Nanobody mutations against a Haladaptatus DUF5666 domain-containing protein

The target was a DUF5666 domain-containing protein from Haladaptatus, possibly a single domain of it: MTLVQTLGDVELGERIRMTVDGDSTIEGEATPVDYDPEERLRVEIDGEEDSRVRRDVRADRKNGDWTTPKVRRYTPNQGDWAVRGVVTDVRIEER

The starting nanobody, numbered sequentially along its chain rather than by an antibody scheme, was: EVQLVESGGGLVQPGGSLRLSCAASGVTGNIIIVGWFRQAPGKGREFVATHVDSDDYERTNYADSVKGRFTISRDNAGNSVYLQMNSLRAEDTAVYYCLFRVENRRRGGILYTYWGQGTQVTVSS

Predicted structure:
């Protein structure tokens, strides 16, 4: 399965483990936010110490091709999402 | 067929410098990550540095043990990657491997990983 297909199949509350930039790992409980197979994918992941800081993974479909899924981080100070890395592997952990 | 050709390894005194090069040929697809890993005798491969360039996102990452001493760079065409290693120490002795991760977007972000053959770096008095 592709990275987008794996992320698109994630259900609310499942734990996922991602490798980022090929050298680090992010894991947490997933909240699927948006999956349109023709337009975009967005899944939030918990695990930040400050509950006001959020993380997600996002990909967009452009001219029939998906962008590489990217981890983003939202901080209240910036009021916007910033890309923090490229997802290189995704696993859904056993419950 | 993808080929990675590494060069620049060798023997150097502590405090010295080396520059490693890695040239890729035969790559089809988008090279989204280039990097360097190393393996000392009896250990697993250890992350050294990566340069990520994907969809207007660009980032350079370093292992804590090499920050301030090593610099990864990439040529304008994107087919070669370099590692400038300064202030070398005995613990930097290892086989250094270049890595390319190549994306085929028509497969929804499947990544192909290519490793070089390795080049020996030895730091000794």
């Amino acid at each position: 399965m592709t990275l987008v297909q794996t992320l698109g199949d994630v259900e609310l509350g499942e734990r996922i483990r991602m490798t980022v930039d090929g050298d680090s790992t992010i894991e947490g409980e997933a909240t699927p936010v948006d999956y349109d197979p023709e337009e975009r994918l967005r899944v939030e992941i918990d695990g930040e110490e400050d509950s006001r800081v959020r993380r997600d993974v996002r990909a967009d479909r452009k001219n029939g091709d998906w962008t590489t899924p990217k981890v983003r981080r939202y901080t209240p100070n910036q009021g916007d999402w910033a890309v923090r890395g490229v997802v290189t592997d995704v696993r859904i952990e056993e419950r | 067929e993808v080929q990675l050709v590494e060069s620049g390894g060798g023997l150097v005194q502590p405090g010295g410098s080396l520059r490693l090069s890695c040239a890729a040929s035969g790559v089809t697809g988008n090279i989204i990550i280039v990097g360097w890993f190393r393996q000392a005798p009896g250990k697993g491969r250890e992350f050294v540095a990566t340069h990520v360039d994907s969809d207007d996102y660009e980032r350079t990452n370093y292992a804590d043990s090499v920050k301030g001493r090593f610099t990864i760079s990439r040529d304008n065409a994107g087919n070669s990657v370099y590692l400038q290693m300064n202030s070398l120490r005995a613990e930097d002795t290892a086989v250094y491997y270049c890595l390319f991760r190549v994306e085929n977007r028509r497969r929804g972000g499947i990544l192909y990983t290519y490793w070089g053959q390795g080049t020996q770096v030895t730091v000794s008095s």

All structures and binding outcomes here were computed, and none was measured.

In trial 1, E103S was predicted to bind about as well as the reference, meaning the best design so far, which at this point was the starting nanobody. The mutation replaced an acidic CDR3 side chain with a small, neutral hydroxyl. Neither version settled into a reliable pose on the target, so there were no contacts to compare, and Glu103 was kept.

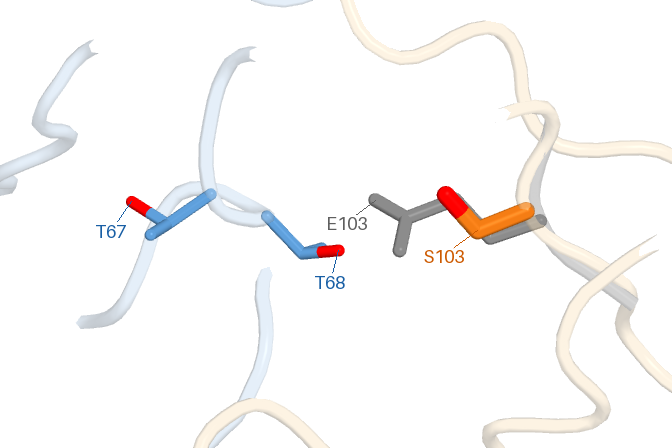
E103S near target Thr67 and Thr68, with the old side chain in gray, the new one in orange and target residues in blue. Only one of the repeated predictions is pictured each time, with dashes for its possible hydrogen bonds; the text counts only contacts that most of the models share.

In trial 2, D55N seemed to leave the predicted affinity lower. Asparagine has nearly the shape of aspartate but lacks its negative charge, which hinted that the charge at this CDR2 position mattered. The placement of both binders was too uncertain to identify a partner for it, and the mutation was dropped.

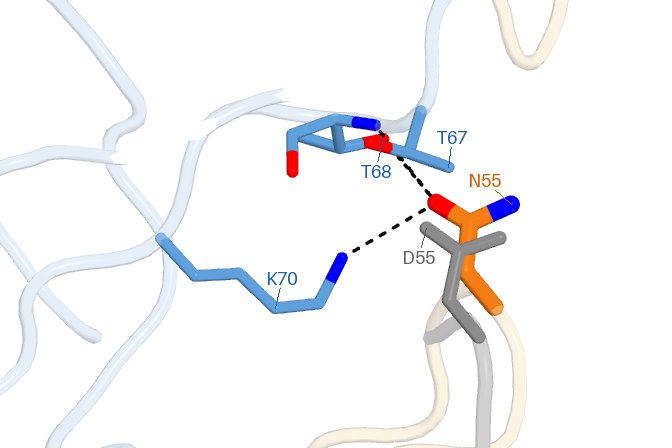
D55N beside target Thr67, Thr68 and Lys70.

With V52K/E103H in trial 3, the nanobody ranked below the reference as a predicted binder. A small hydrophobic residue in CDR2 became a long, positive one, and the CDR3 glutamate became histidine. There was still no dependable pose, and the loss could not be assigned to either mutation alone. Neither was retained.

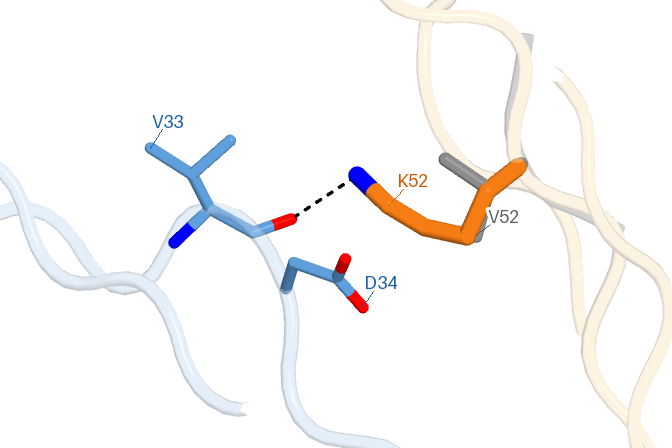
V52K with target Val33 and Asp34, the old binder laid onto the new pose.

Trial 4 tested Y57D, which underperformed the reference in the predictions. It exchanged a broad aromatic ring in CDR2 for a short carboxylate. Losing a surface suited to packing may have been the cost, but without a trustworthy model of either complex the contacts offered no explanation. Tyr57 stayed.

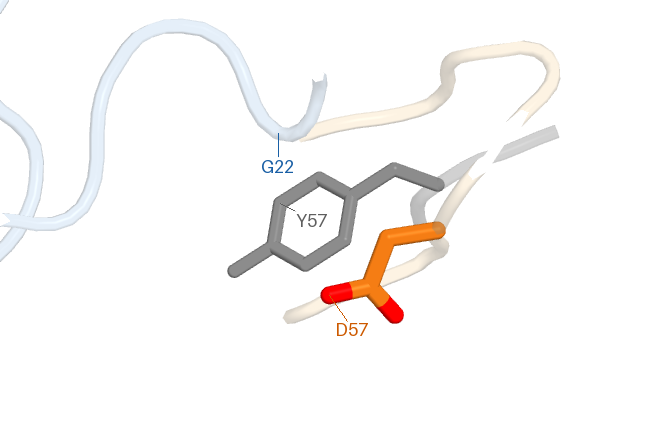
Y57D near target Gly22, the old binder laid onto the new pose.

For S54A/T113L in trial 5, predicted binding improved, and the nanobody now took up a well-defined pose. Ala54 in CDR2 packed against target Thr68, while Leu113 in CDR3 made no consistent contact with the target. Both mutations replaced a hydroxyl-bearing side chain with a nonpolar one. The alanine may have suited the methyl group of the threonine, and the leucine may have influenced how CDR3 sat, but neither was tested alone. The pair was carried forward as the new reference.

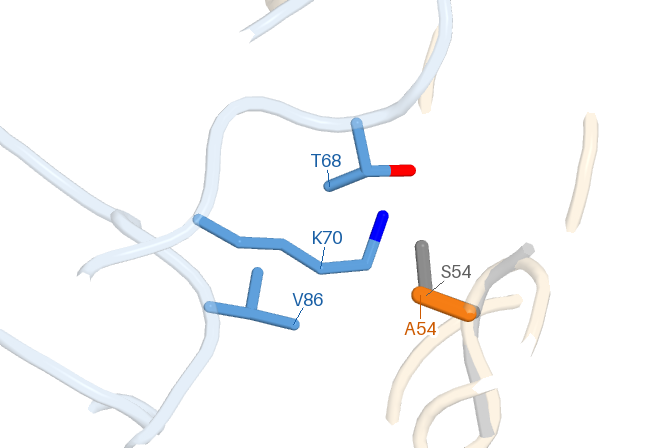
S54A with target Thr68, Lys70 and Val86.

In trial 6, the calculations indicated that D55G disfavored complex formation. In the reference, binder Asp55 formed a salt bridge with target Lys70, hydrogen-bonded to the backbone of Thr68, and packed against Thr67 and Lys70. Glycine kept none of this. Binder Ala54 and Glu103 also stopped packing on target Thr68, and binder Tyr57 lost Lys70 while picking up Asp21. New hydrogen bonds from binder Glu103 and Gly109 to the target backbone evidently did not compensate. The carboxylate appeared to anchor CDR2, which would also fit the earlier result with asparagine, and it was kept.

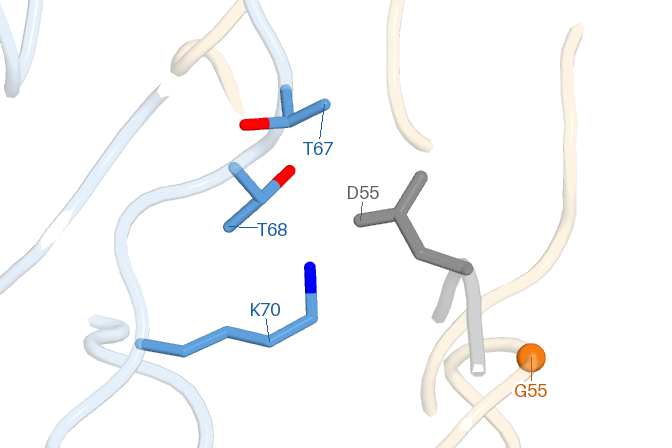
D55G alongside target Thr67, Thr68 and Lys70.

In trial 7, V52N was placed far below the reference for predicted binding. Binder Val52 had packed against target Asp21 and Val86, and with asparagine there the complex no longer had a reliable pose. A polar amide is a poor partner for a valine and is costly to bury without hydrogen bonds. The position probably needed a compact hydrophobic side chain, a reading consistent with the earlier variant that carried lysine there. The valine remained.

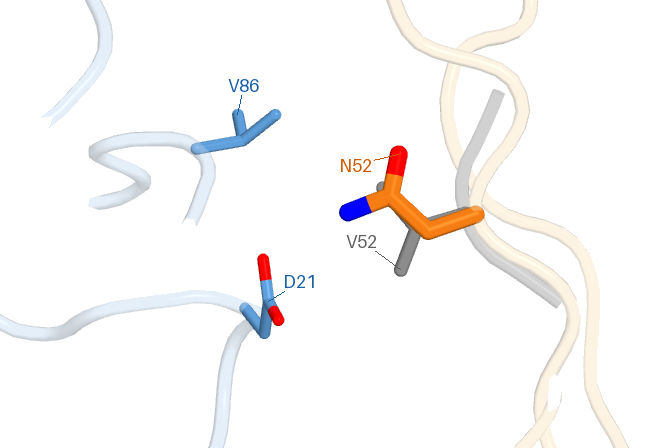
V52N with target Asp21 and Val86, the variant laid onto the earlier design's pose.

In trial 8, R105G appeared to lower the expected affinity. Arg105 in CDR3 had lain against target Asp65 and hydrogen-bonded to the backbone of Trp66, partly through its own backbone. Gly105 had no lasting contact with the target. Binder Arg107 came to pack on Trp66, but Ala54 and Glu103 lost their contacts with target Thr68. Although glycine can make backbone hydrogen bonds, its flexibility and lack of a side chain may have let this part of the loop drift away. The mutation was not kept.

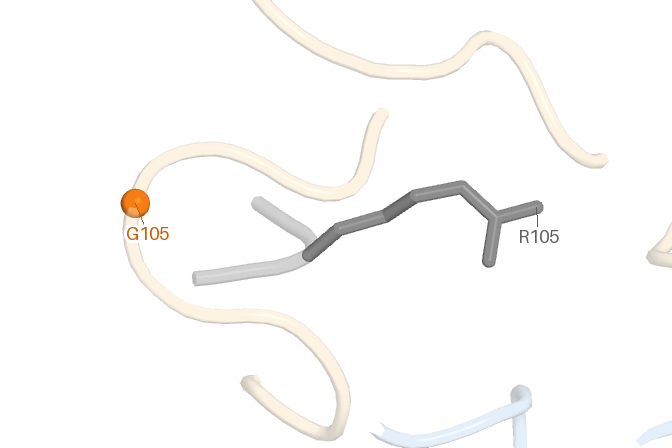
R105G, the old binder laid onto the new pose, with no target residue close enough to be drawn.

With D55Q in trial 9, the design ranked far below the reference as a predicted binder, and its pose became uncertain. Glutamine can form hydrogen bonds, but it is neutral and longer than aspartate, so it could not reproduce the salt bridge to target Lys70. Asparagine, glycine and glutamine had each fared worse at binder position 55, and each lacked the negative charge. That pointed to the charge as the likely requirement, and Asp55 was again retained.

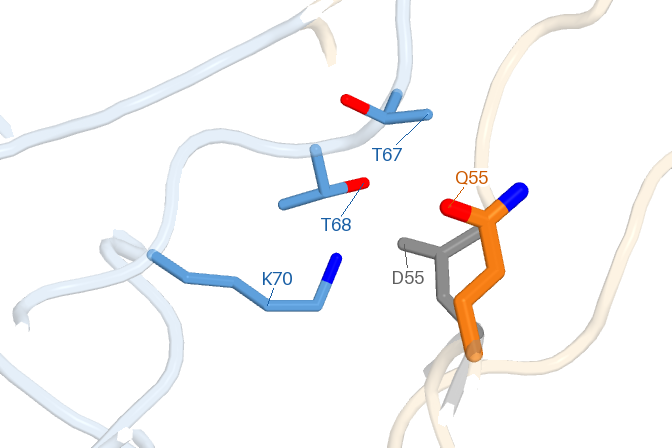
D55Q next to target Thr67, Thr68 and Lys70.

Trial 10 tested R101D, which fell short of the reference in the calculations. Arg101 in CDR3 only grazed target Gly22 and Thr88, and the aspartate only grazed Thr88, so the direct contacts explained little. Elsewhere, binder Thr50 gained a hydrogen bond to the backbone of target Asp21, but CDR3 lost the packing of Glu103 on Thr68, the backbone bond of Arg105 to Trp66, and the salt bridge from Arg106 to Asp65. Reversing a charge close to an acidic target surface may have unsettled the loop. Arg101 stayed in place.

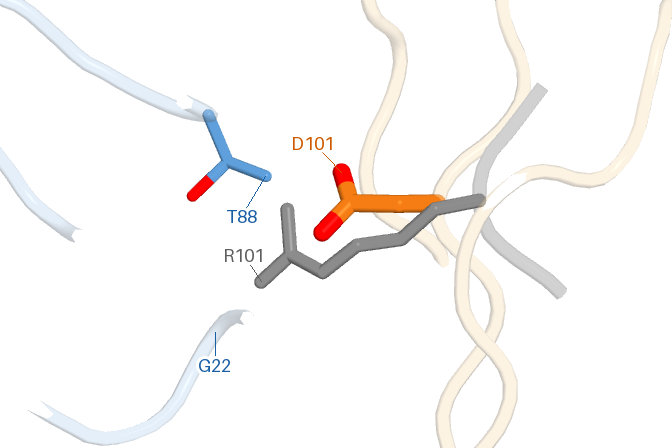
R101D near target Gly22 and Thr88.

For G109W in trial 11, predicted binding was stronger than that of the reference. Gly109 in CDR3 had made only glancing contact with target Leu3 and Pro69. The tryptophan packed against Leu3, Trp66, Thr68 and Pro69, and its backbone hydrogen-bonded to that of Leu3. The large indole ring seemed to cover a mostly hydrophobic patch that glycine had left open. Binder Tyr57 and Arg105 gained packing on target Asp21 and Trp66, respectively. This apparently outweighed some lost packing on target Thr67 and Thr68 and a lost hydrogen bond from Arg105 to Trp66. The variant became the reference.

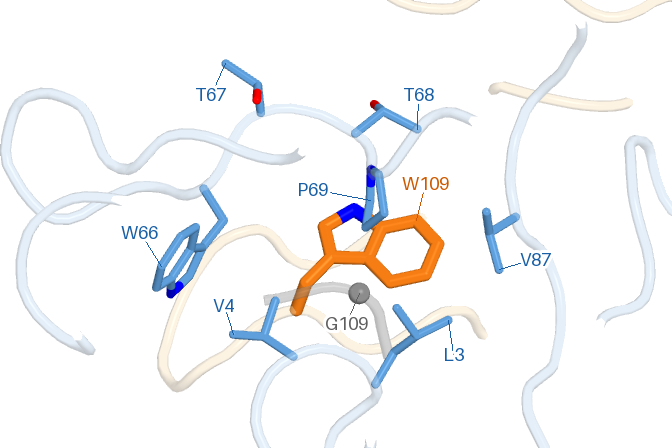
G109W among target Leu3, Val4, Trp66, Thr67, Thr68, Pro69 and Val87.

Trial 12 repeated R105G with Trp109 present, and the calculations indicated that it strongly disfavored complex formation. Here binder Arg105 had packed on target Asp65 and Trp66, paired its backbone with that of Trp66, and hydrogen-bonded to Thr68. All of these contacts disappeared, as did the hydrogen bond from binder Glu103 to Thr68 and the packing of Tyr57 on Asp21. Binder Arg59 and Asn61 found hydrogen bonds to target Arg84 and Asp21, to little apparent benefit. The tryptophan had not made the arginine dispensable, perhaps because both leaned on the same target loop, and Arg105 was kept.

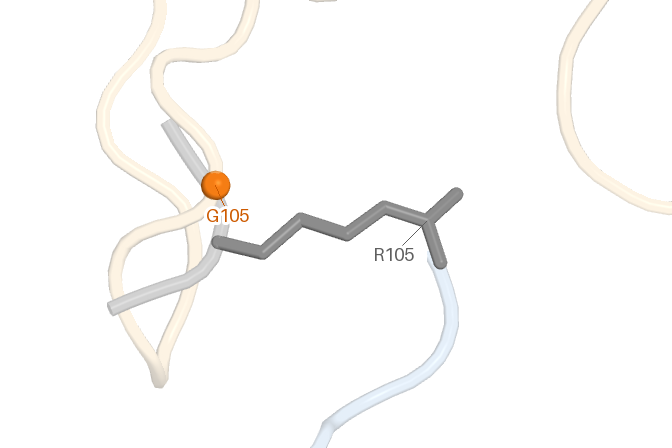
R105G, the old binder laid onto the new pose, with no target residue near enough to appear.

In trial 13, L111N was placed above the reference for predicted binding. Leu111 in CDR3 had simply packed on target Thr88. The asparagine preserved that packing and added a hydrogen bond to the backbone of Thr88, which suggested that an amide suited this polar stretch of strand better than a hydrocarbon did. Binder Arg101 also gained a hydrogen bond to target Thr88 and a salt bridge with Asp89. Framework Asn61 bonded to target Asp21, while binder Tyr57 stopped packing on it. The design carrying Asn111 became the reference.

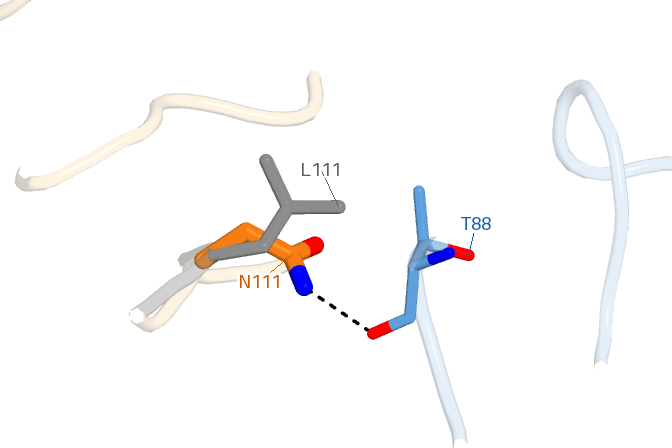
L111N beside target Thr88.

In trial 14, D53S/R107Q seemed to leave the predicted affinity about where it was. Position 53 in CDR2 made no consistent target contact as either aspartate or serine. In CDR3, Arg107 had brushed target Arg61 and Trp66, and Gln107 brushed Thr2, Arg61 and Gly64, so both sites looked peripheral. Binder Arg101 lost its hydrogen bond to Thr88 and its salt bridge with Asp89 without an evident penalty, which cautioned against giving those contacts much weight. The reference did not change.

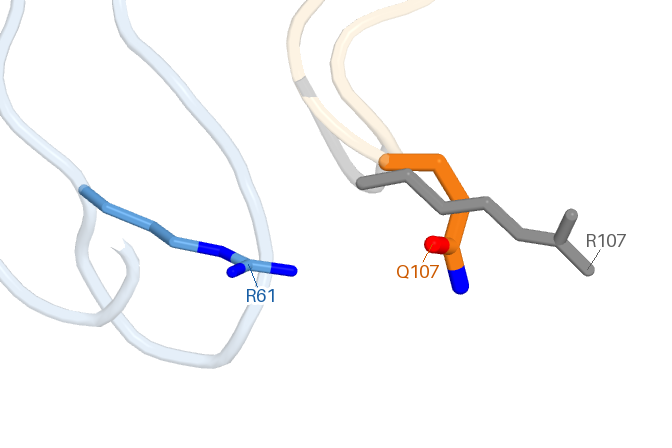
R107Q near target Arg61.

With I32F/R105W in trial 15, the nanobody ranked far behind the reference as a predicted binder. In CDR1, Phe32 packed on target Thr68, Val86 and Thr88, which isoleucine had only just reached. Binder Trp105 kept the packing on Asp65 and Trp66 and the backbone pairing with Trp66, but lost the hydrogen bond to Thr68. Binder Trp109 no longer packed on target Trp66 or Thr88, and Arg101 lost its hydrogen bond to Thr88. The added rings may have crowded Trp109, and position 105 no longer offered a positive charge beside Asp65. The two effects could not be separated, and both mutations were discarded.

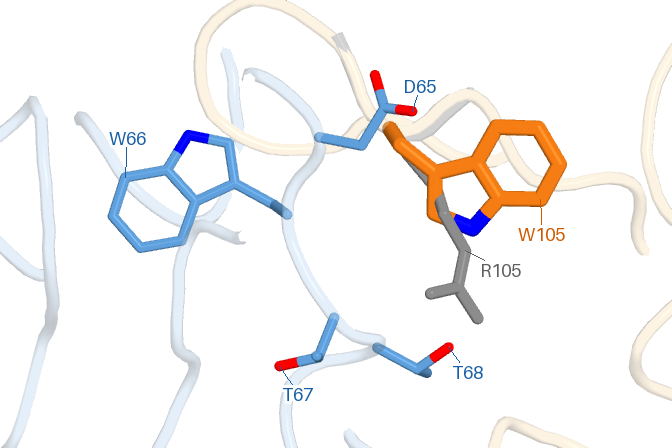
R105W with target Asp65, Trp66, Thr67 and Thr68.

Trial 16 tested the reversion W109G, which underperformed the reference by a wide margin in the predictions. Binder Trp109 had packed against target Leu3, Trp66, Thr68, Pro69 and Thr88 and paired its backbone with that of Leu3. Glycine merely skimmed Leu3 and Pro69. Binder Glu103 regained packing on Thr68, but hydrogen bonds were lost from Asp55 to Thr68, from Tyr57 to Asp21 and from Arg101 to Thr88. The tryptophan therefore seemed to steady the wider interface as well as fill its own site, and it was retained.

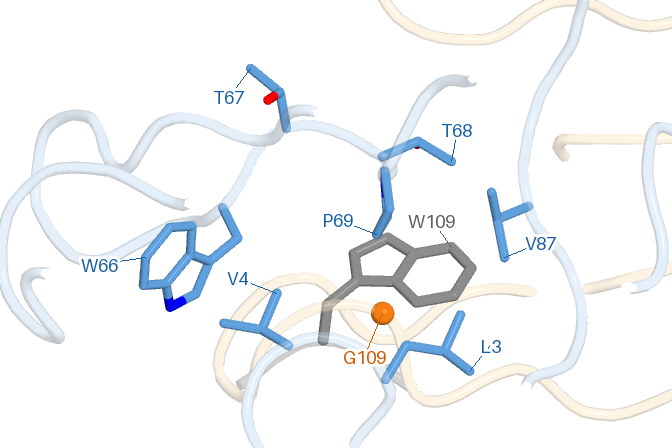
W109G among target Leu3, Val4, Trp66, Thr67, Thr68, Pro69 and Val87.

The best design overall came from trial 13 and carried S54A/G109W/L111N/T113L. It was predicted to bind far better than the starting nanobody, with a confidently modelled interface. Its sequence was: EVQLVESGGGLVQPGGSLRLSCAASGVTGNIIIVGWFRQAPGKGREFVATHVDADDYERTNYADSVKGRFTISRDNAGNSVYLQMNSLRAEDTAVYYCLFRVENRRRGWINYLYWGQGTQVTVSS

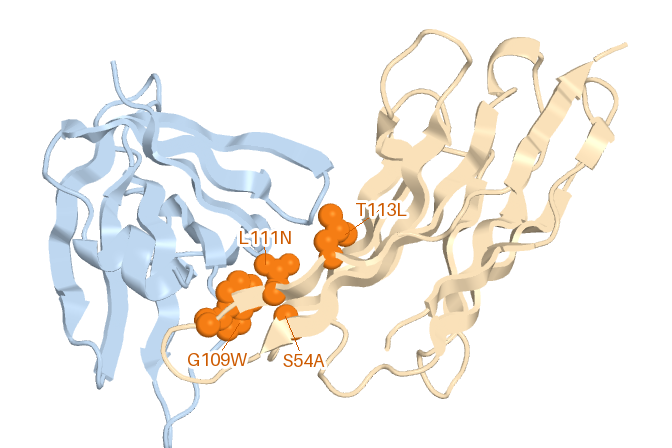
The whole final complex, with the target in pale blue, the binder in pale orange and the side chains that differ from the start as orange spheres.

For this target, the predictions favored a CDR3 with a large aromatic residue at position 109, covering target Leu3, Trp66, Thr68 and Pro69. They also favored arginine at 105 along target Asp65 and Trp66, and a small amide at 111 that could reach the backbone of Thr88. Arginine was preferred to aspartate at 101. In the final model, binder Arg106 added a salt bridge to target Asp65, and Gly108 hydrogen-bonded to Thr2 and Val4, though neither was mutated.

In CDR2, the predictions favored aspartate at 55 facing target Lys70 and Thr68, a compact hydrophobic residue at 52 against Val86 and Asp21, and tyrosine at 57, which lay along the strand from Val83 to Val86. Ala54 against target Thr68 was supported only in combination with Leu113, and positions 53 and 107 tolerated a joint change. The changes to avoid, on these predictions, were removing the charge at 55, making 52 polar, placing an acid at 57 or 101, putting glycine at 105 or 109, and adding bulky rings at 32 and 105 together.